The target was a helix-turn-helix transcriptional regulator from Gammaproteobacteria.

Target sequence: MEFGDVLKGYRKSKDVTQQHIVDMLAKHKEFESLSTVSYHRWESGKNLPSVKKQAKILLLLGCNNDLFDMAKNCQRSVKFLEATLARRWDVNRFGYDYCYDTTNSEGVVYEIIQDYESLPSESLDLQQRYYANKEKCIKVNPDIVIQASSHNHMIIAKSKGRILGQMWLHVLKAGELLEMFDRMEYDKVQTLASLGILEDENIVYLSSFHSTRKDVFLSFYKSWIEEMRKLETIPRYIYFRSHSAPCNSLIESQFSPILITRGGTECPRVKHVNSEFEWLGYLMPSHLFILSYGGVVKFYNEVIQEFSVSKCCPS

Starting minibinder sequence: MTIREFIKILKELLKKTKNEDGRDYLKILIAIYEEQLAEDDDDDDEEIPEYYVQNHLNYLEEYE

Predicted starting complex, target first:
């Protein structure tokens, strides 16, 4: 279905005018100057906005199925994923501090967990060791985050009883995220209010994304996007921390994230302006992240296909 | 600066860079930005925030 047809279908389903849709979009800064003439040209197919603008509009209107259908056919992220998959596992080149098992064990089992009481003690211990900041450590109890979240999706990847990685995904109100920043004493680069984010707006909080294998990485990444599809209203932003300069550069080139927090001066790994920090905290626009869906599915399927061929032709 | 202007800067830097890991990273970064230009349906040149440019250049200094 063409983008203009999706817009017209949405507008007719709401029984509103083109001006009404323009007024709704204009509440967001990037569409403040949108005219009804320009919008009409989009509906009629006479003009098309960029793929990025199309994705943003579909997200803002709540046209989630059309957004994910577009994103699945999008090739935007292929170069980014190719580079990430080629480089991320070379710990000597990237200098990652891994506290997870790095063995090339056989099959992986995934455990999905939605509450604090079901989390294994080893999972909690690995999270604490990975994020320890002993000089300024006021640790937020994960149970507080999980209870405050309207949606929890935590995945543990195991092989032979050993944890290979974890992904923890939550949905928090912006006000709750700000309280967490204060309790953790994060350096705030700019306020959420300055970005037009109200305290009651939901934000996807990706508190951890740790993997030591390509297949685990792709499984977590694919699960992350597909879990966002399940949300009734997809939040505009994802908050996450990044500890690696090469990863930051790739993420900045691909997803245009907004720097809002930073911290850790004892073991600097990343540079911002004239200062060095251990990590940078970003708001990643959800629509740009979702546009990576087609690339993730492509590489996920290739990994599964490679596994099938290897099993059929043992050396 | 725009994505097109930054790609030009990266390509000039690639000509001067002899370190193979640095060259490899430059090629990747160029390919990612070129993919974004080829993917979009209009000719609007997006601007790159100044701190992105600085982050890219600071990281590349490790390969000089």

All structures and outcomes described here came from computational predictions, not from experiments.

The first design made K15A and Y52F in the starting binder, which served as the template, meaning the best design so far. K15, in helix 1, had no lasting contact with the target. Y52, in helix 3, lay against target E252 and S256 and hydrogen-bonded to the backbone of S256 and P257. Relative to the template, predicted affinity was lowered. F52 still rested on all three target residues but made no hydrogen bonds. Binder H56 also lost its hydrogen bond to target S249, while binder D42 met target S50. The missing hydroxyl was a plausible cause, though this pair could not rule out K15A.

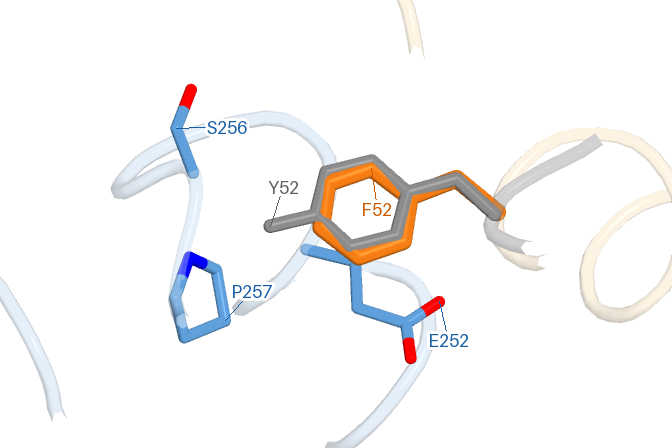
Y52F beside target E252, S256 and P257, with the old side chain in gray, the new one in orange and target residues in blue. These views use one predicted model apiece and draw its polar contacts as dashes; the description keeps to bonds found in a majority of the models.

The next design made Q36D in helix 2, where the glutamine had leaned on target R76 and hydrogen-bonded to the backbone of target S253. The modelled interaction lost strength against the template. D36 formed salt bridges with target K52 and R76, but the backbone bond disappeared, as did the salt bridge from binder E46 to target K52. Aspartate cannot donate a hydrogen bond as an amide can, and its new charge pairs apparently did not cover the loss.

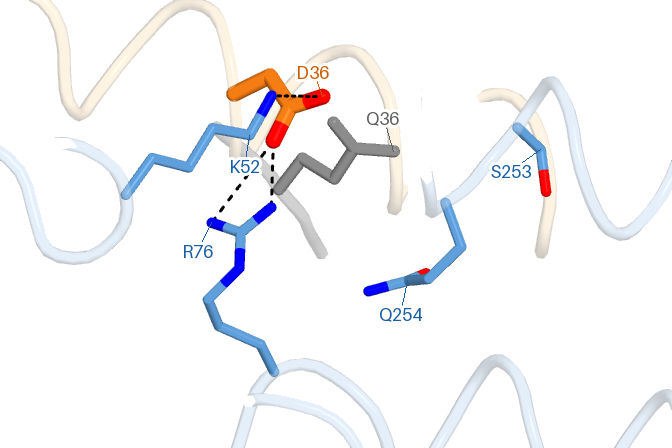
Q36D with target K52, R76, S253 and Q254.

A31E, Y33K, E35G and E64L were tried together. In helix 2, A31 had touched target K79, Y33 target S253, and E35 target R76, while the terminal E64 had no regular partner. As a result of these mutations, predicted affinity decreased sharply. The binder could not be placed reliably on the target, so there were no new contacts to read. Glycine may have weakened the helix, or lysine may have been unwelcome near this basic surface, but no single cause could be identified.

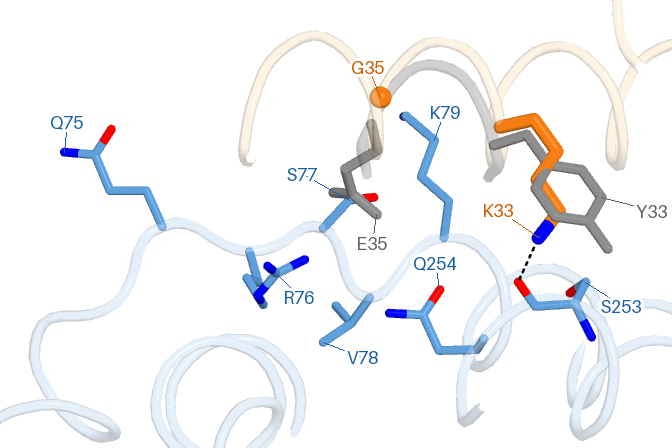
E35G and Y33K with target Q75 through K79, S253 and Q254.

Y52F was then made alone, removing the hydroxyl from the ring that had hydrogen-bonded to the target backbone at S256 and P257. With this mutation, computed affinity slipped. F52 lay against target E252, S256 and P257 without those bonds, and neighboring binder Y51 lost its bond to the backbone of target L259. In this template, the hydroxyl seemed to help anchor helix 3.

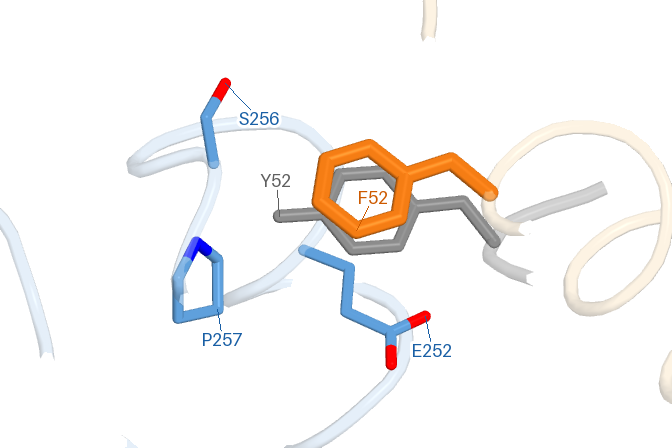
Y52F with target E252, S256 and P257.

D42V changed an acidic loop residue that had only grazed target S50. Predicted affinity for this variant went down. V42 had no consistent contact with the target. So small a change in contacts did not explain the result, although losing negative charge near target K52 and K53 may have mattered.

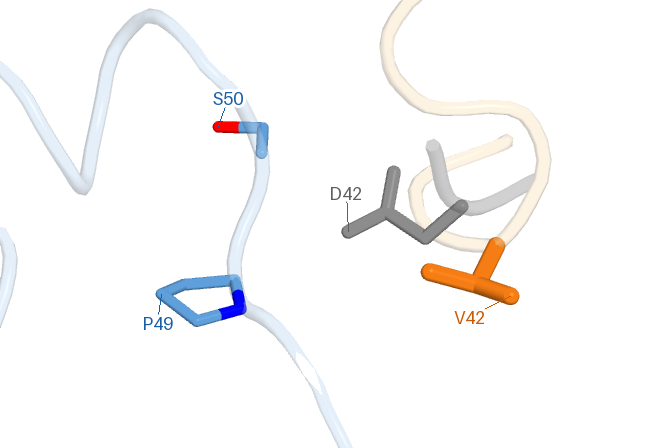
D42V near target P49 and S50.

Another design combined L29K, A31M, Y33K and E39M, all in helix 2. L29 had brushed target S249 and S253, A31 had touched target K79, Y33 had rested on target S253, and E39 had formed a salt bridge with target R76. Introducing these mutations gave much looser predicted binding. Again, no trustworthy arrangement of the complex emerged. Adding two lysines and removing a glutamate may have worked against the target's nearby positive charges. Both designs containing Y33K had fared very poorly, but each carried other mutations too.

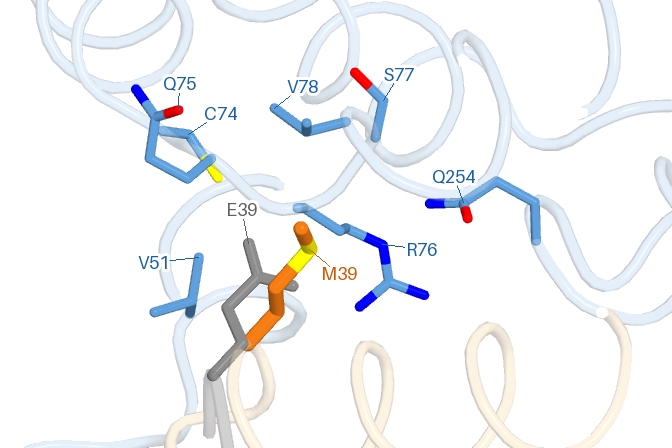
E39M, with the variant laid onto the earlier design's pose, near target V51, C74 through V78 and Q254.

Consider next Y25F, A31D, E35Q and Y52F. Y25, in helix 2, had touched and hydrogen-bonded to target S249. A31 and E35 had contacted target K79 and R76, respectively, and Y52 had bonded to the target backbone at S256 and P257. Relative to the template, predicted affinity was raised, and this design became the new template.

F25 gave up the hydrogen bond but spread its ring across target R87, S249 and L250. D31 formed a salt bridge with target K79, and Q35 hydrogen-bonded to the backbone of target R76. Broader packing and the new polar contacts probably all helped, though their shares were unknown. Y52F had been unfavorable alone, so it may simply have been carried along by the others.

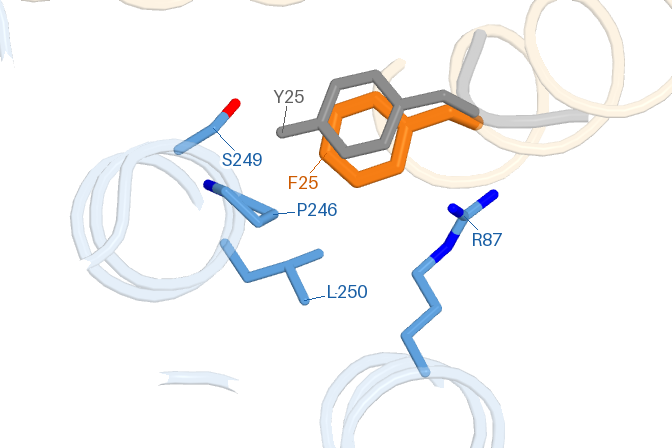
Y25F with target R87, P246, S249 and L250.

I28V and Q36N each shortened a helix 2 side chain by one carbon. I28 had rested on target A83, and Q36 had bonded to the backbone of target S253. The modelled interaction gained strength over the template, and both mutations were carried forward. V28 still touched A83, while N36 kept the backbone bond and added a hydrogen bond to target R76. Binder F25 also reached target P246, although binder D21 and Y63 lost hydrogen bonds to target R87. Unlike the similarly sized aspartate, asparagine could both donate and accept hydrogen bonds, which likely suited this site. A contribution from V28 remained possible.

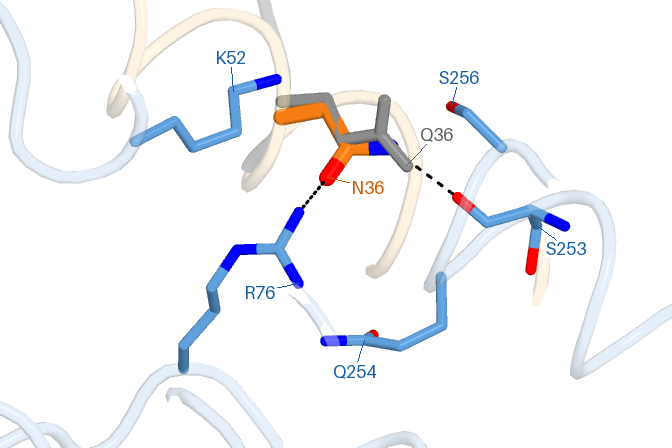
Q36N with target K52, R76, S253, Q254 and S256.

Y51D replaced a helix 3 tyrosine that had lain against target L259 and hydrogen-bonded to the backbone of target P257 and L259. As a result, predicted affinity increased, and this design became the template. D51 touched and hydrogen-bonded to target H272. Next door, binder F52 left target S256 and settled against target L259 and Y282. The smaller residue seemed to have found its own polar partner while freeing a hydrophobic patch for its neighbor.

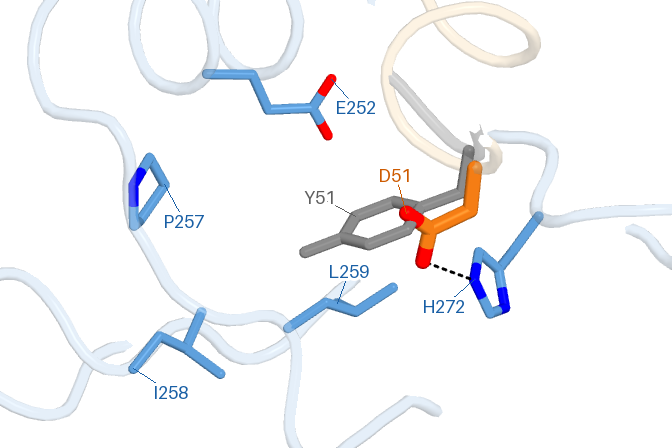
Y51D with target E252, P257, I258, L259 and H272.

N58D and E64Q came next. N58, in helix 3, had touched target K271, and E64 had no steady partner. Where these mutations were made, computed affinity was roughly preserved, and the template stayed unchanged. D58 touched K271 without forming a salt bridge, and Q64 remained unengaged. A salt bridge appeared between binder D42 and target K53, with no evident benefit.

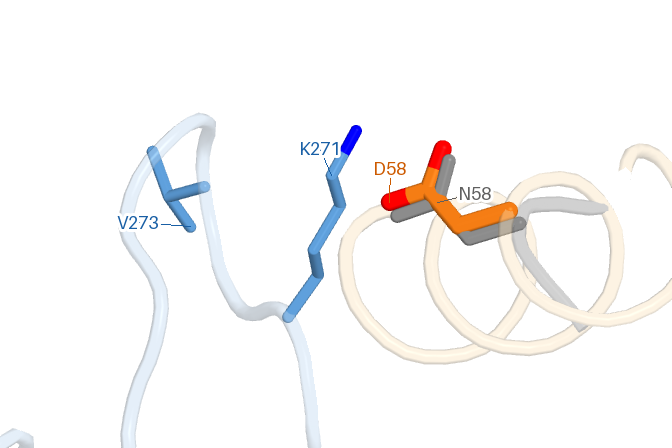
N58D with target K271 and V273.

F25N replaced the ring that by then covered target R87, P246, S249 and L250. Predicted affinity for this variant went down. N25 made a hydrogen bond to R87 but lost the packing. Because the mutation was made alone, it offered good evidence that this position was served better by a broad hydrophobic surface than by a small polar group.

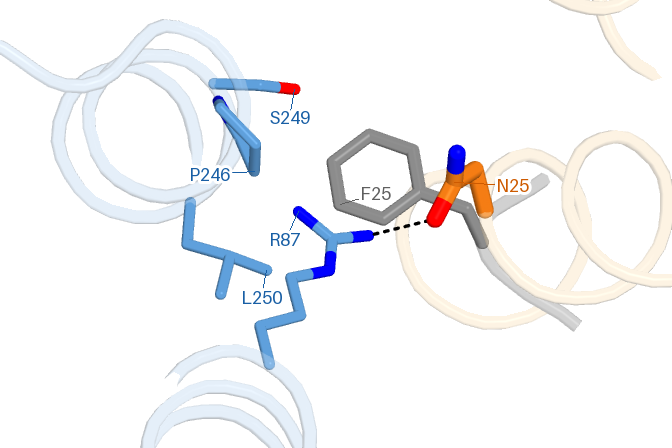
F25N with target R87, P246, S249 and L250.

L29H, Y33L, E39Q and Y63M were combined. L29 had lightly touched target S249 and S253, Y33 had rested on S253, and E39 had paired with target R76. Y63 had no persistent contact. Introducing this set gave looser predicted binding. H29 hydrogen-bonded to both serines and pressed against target L250, L33 kept the S253 contact, and M63 stayed free. However, Q39 touched R76 without a salt bridge, and binder F25 lost its packing on target R87, P246 and L250. The histidine may have crowded out the phenylalanine, and the lost charge pair may have added to the cost.

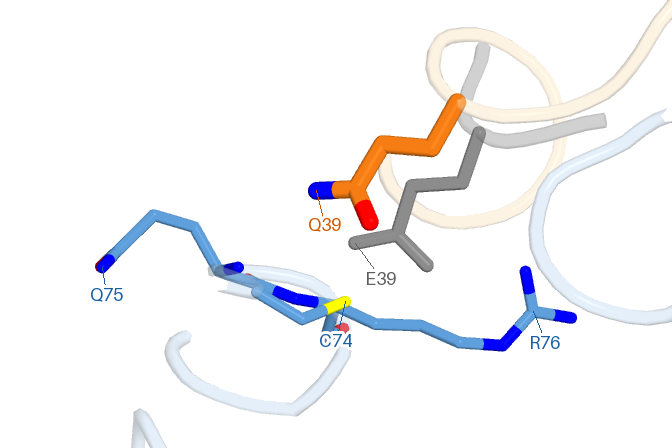
E39Q, with the old binder laid onto the new pose, near target C74, Q75 and R76.

Consider N58D alone, at the position that had touched target K271. Relative to the template, predicted affinity was neither appreciably raised nor lowered, so the mutation was not kept. D58 still touched K271, and binder D42 again paired with target K53. Placing an acid beside a lysine was evidently not enough to guarantee a gain.

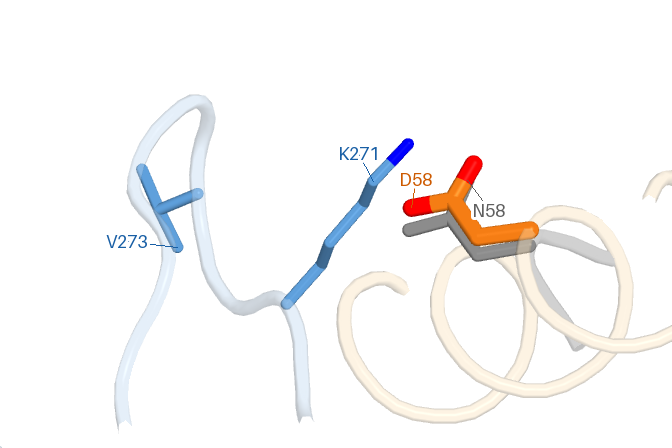
N58D beside target K271 and V273.

Another design made L29I, D31F, D41N and H56N. L29 had skimmed target S249 and S253, and D31 had formed a salt bridge with target K79. D41, in the loop, had touched target P49 and S50, bonded to the S50 backbone and paired with target K53. H56 had hydrogen-bonded to target S249. The modelled interaction lost strength against the template.

I29 packed against target S249 and L250. N56 bonded to target S249 and E252, while binder N55 lost its own bond to E252. F31 touched K79 without the charge pair, and N41 no longer held the target at all. Removing two engaged acids probably outweighed the added contacts, though neither removal was tested alone.

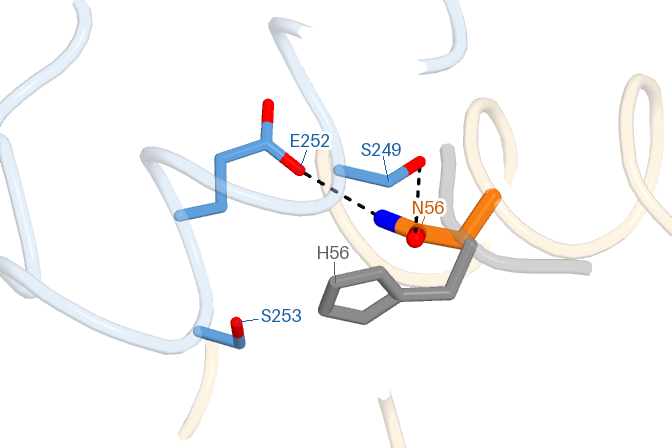
H56N with target S249, E252 and S253.

The best design overall was the template reached with Y51D. It carried Y25F, I28V, A31D, E35Q, Q36N, Y51D and Y52F, had a confidently modelled interface, and was predicted to bind far better than the starting design.

Final sequence: MTIREFIKILKELLKKTKNEDGRDFLKVLIDIYEQNLAEDDDDDDEEIPEDFVQNHLNYLEEYE

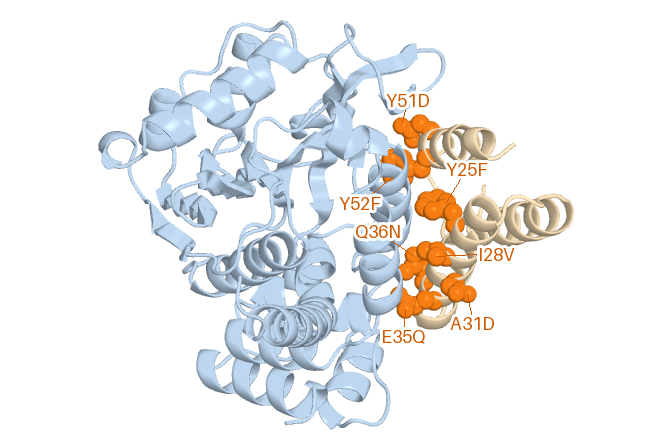
The final complex, with the target in pale blue, the binder in pale orange and side chains that differ from the start as orange spheres.

Taken together, the predictions favored hydrophobic packing alongside well-placed acids and amides. On binder helix 2, they favored an aromatic ring at 25 against target R87, P246, S249 and L250, with V28 and I32 covering target A83 and F80. An amide at 36 suited the backbone of target S253. Binder D31, E39 and D41 met target K79, R76 and K53, while D40 and E46 paired with target K52. On helix 3, the predictions favored a small acid at 51 facing target H272, beside F52 on target L259 and Y282. Binder N55, H56 and Y59 completed that face at target E252, S249 and P246.

The predictions disfavored a small polar residue at 25, aspartate at 36, valine at 42, and removing the hydroxyl at 52 from the starting design on its own. Less certainly, since the evidence came from combined mutations, they argued against replacing L29, adding lysines to helix 2, or neutralizing the acids that faced the target's basic residues.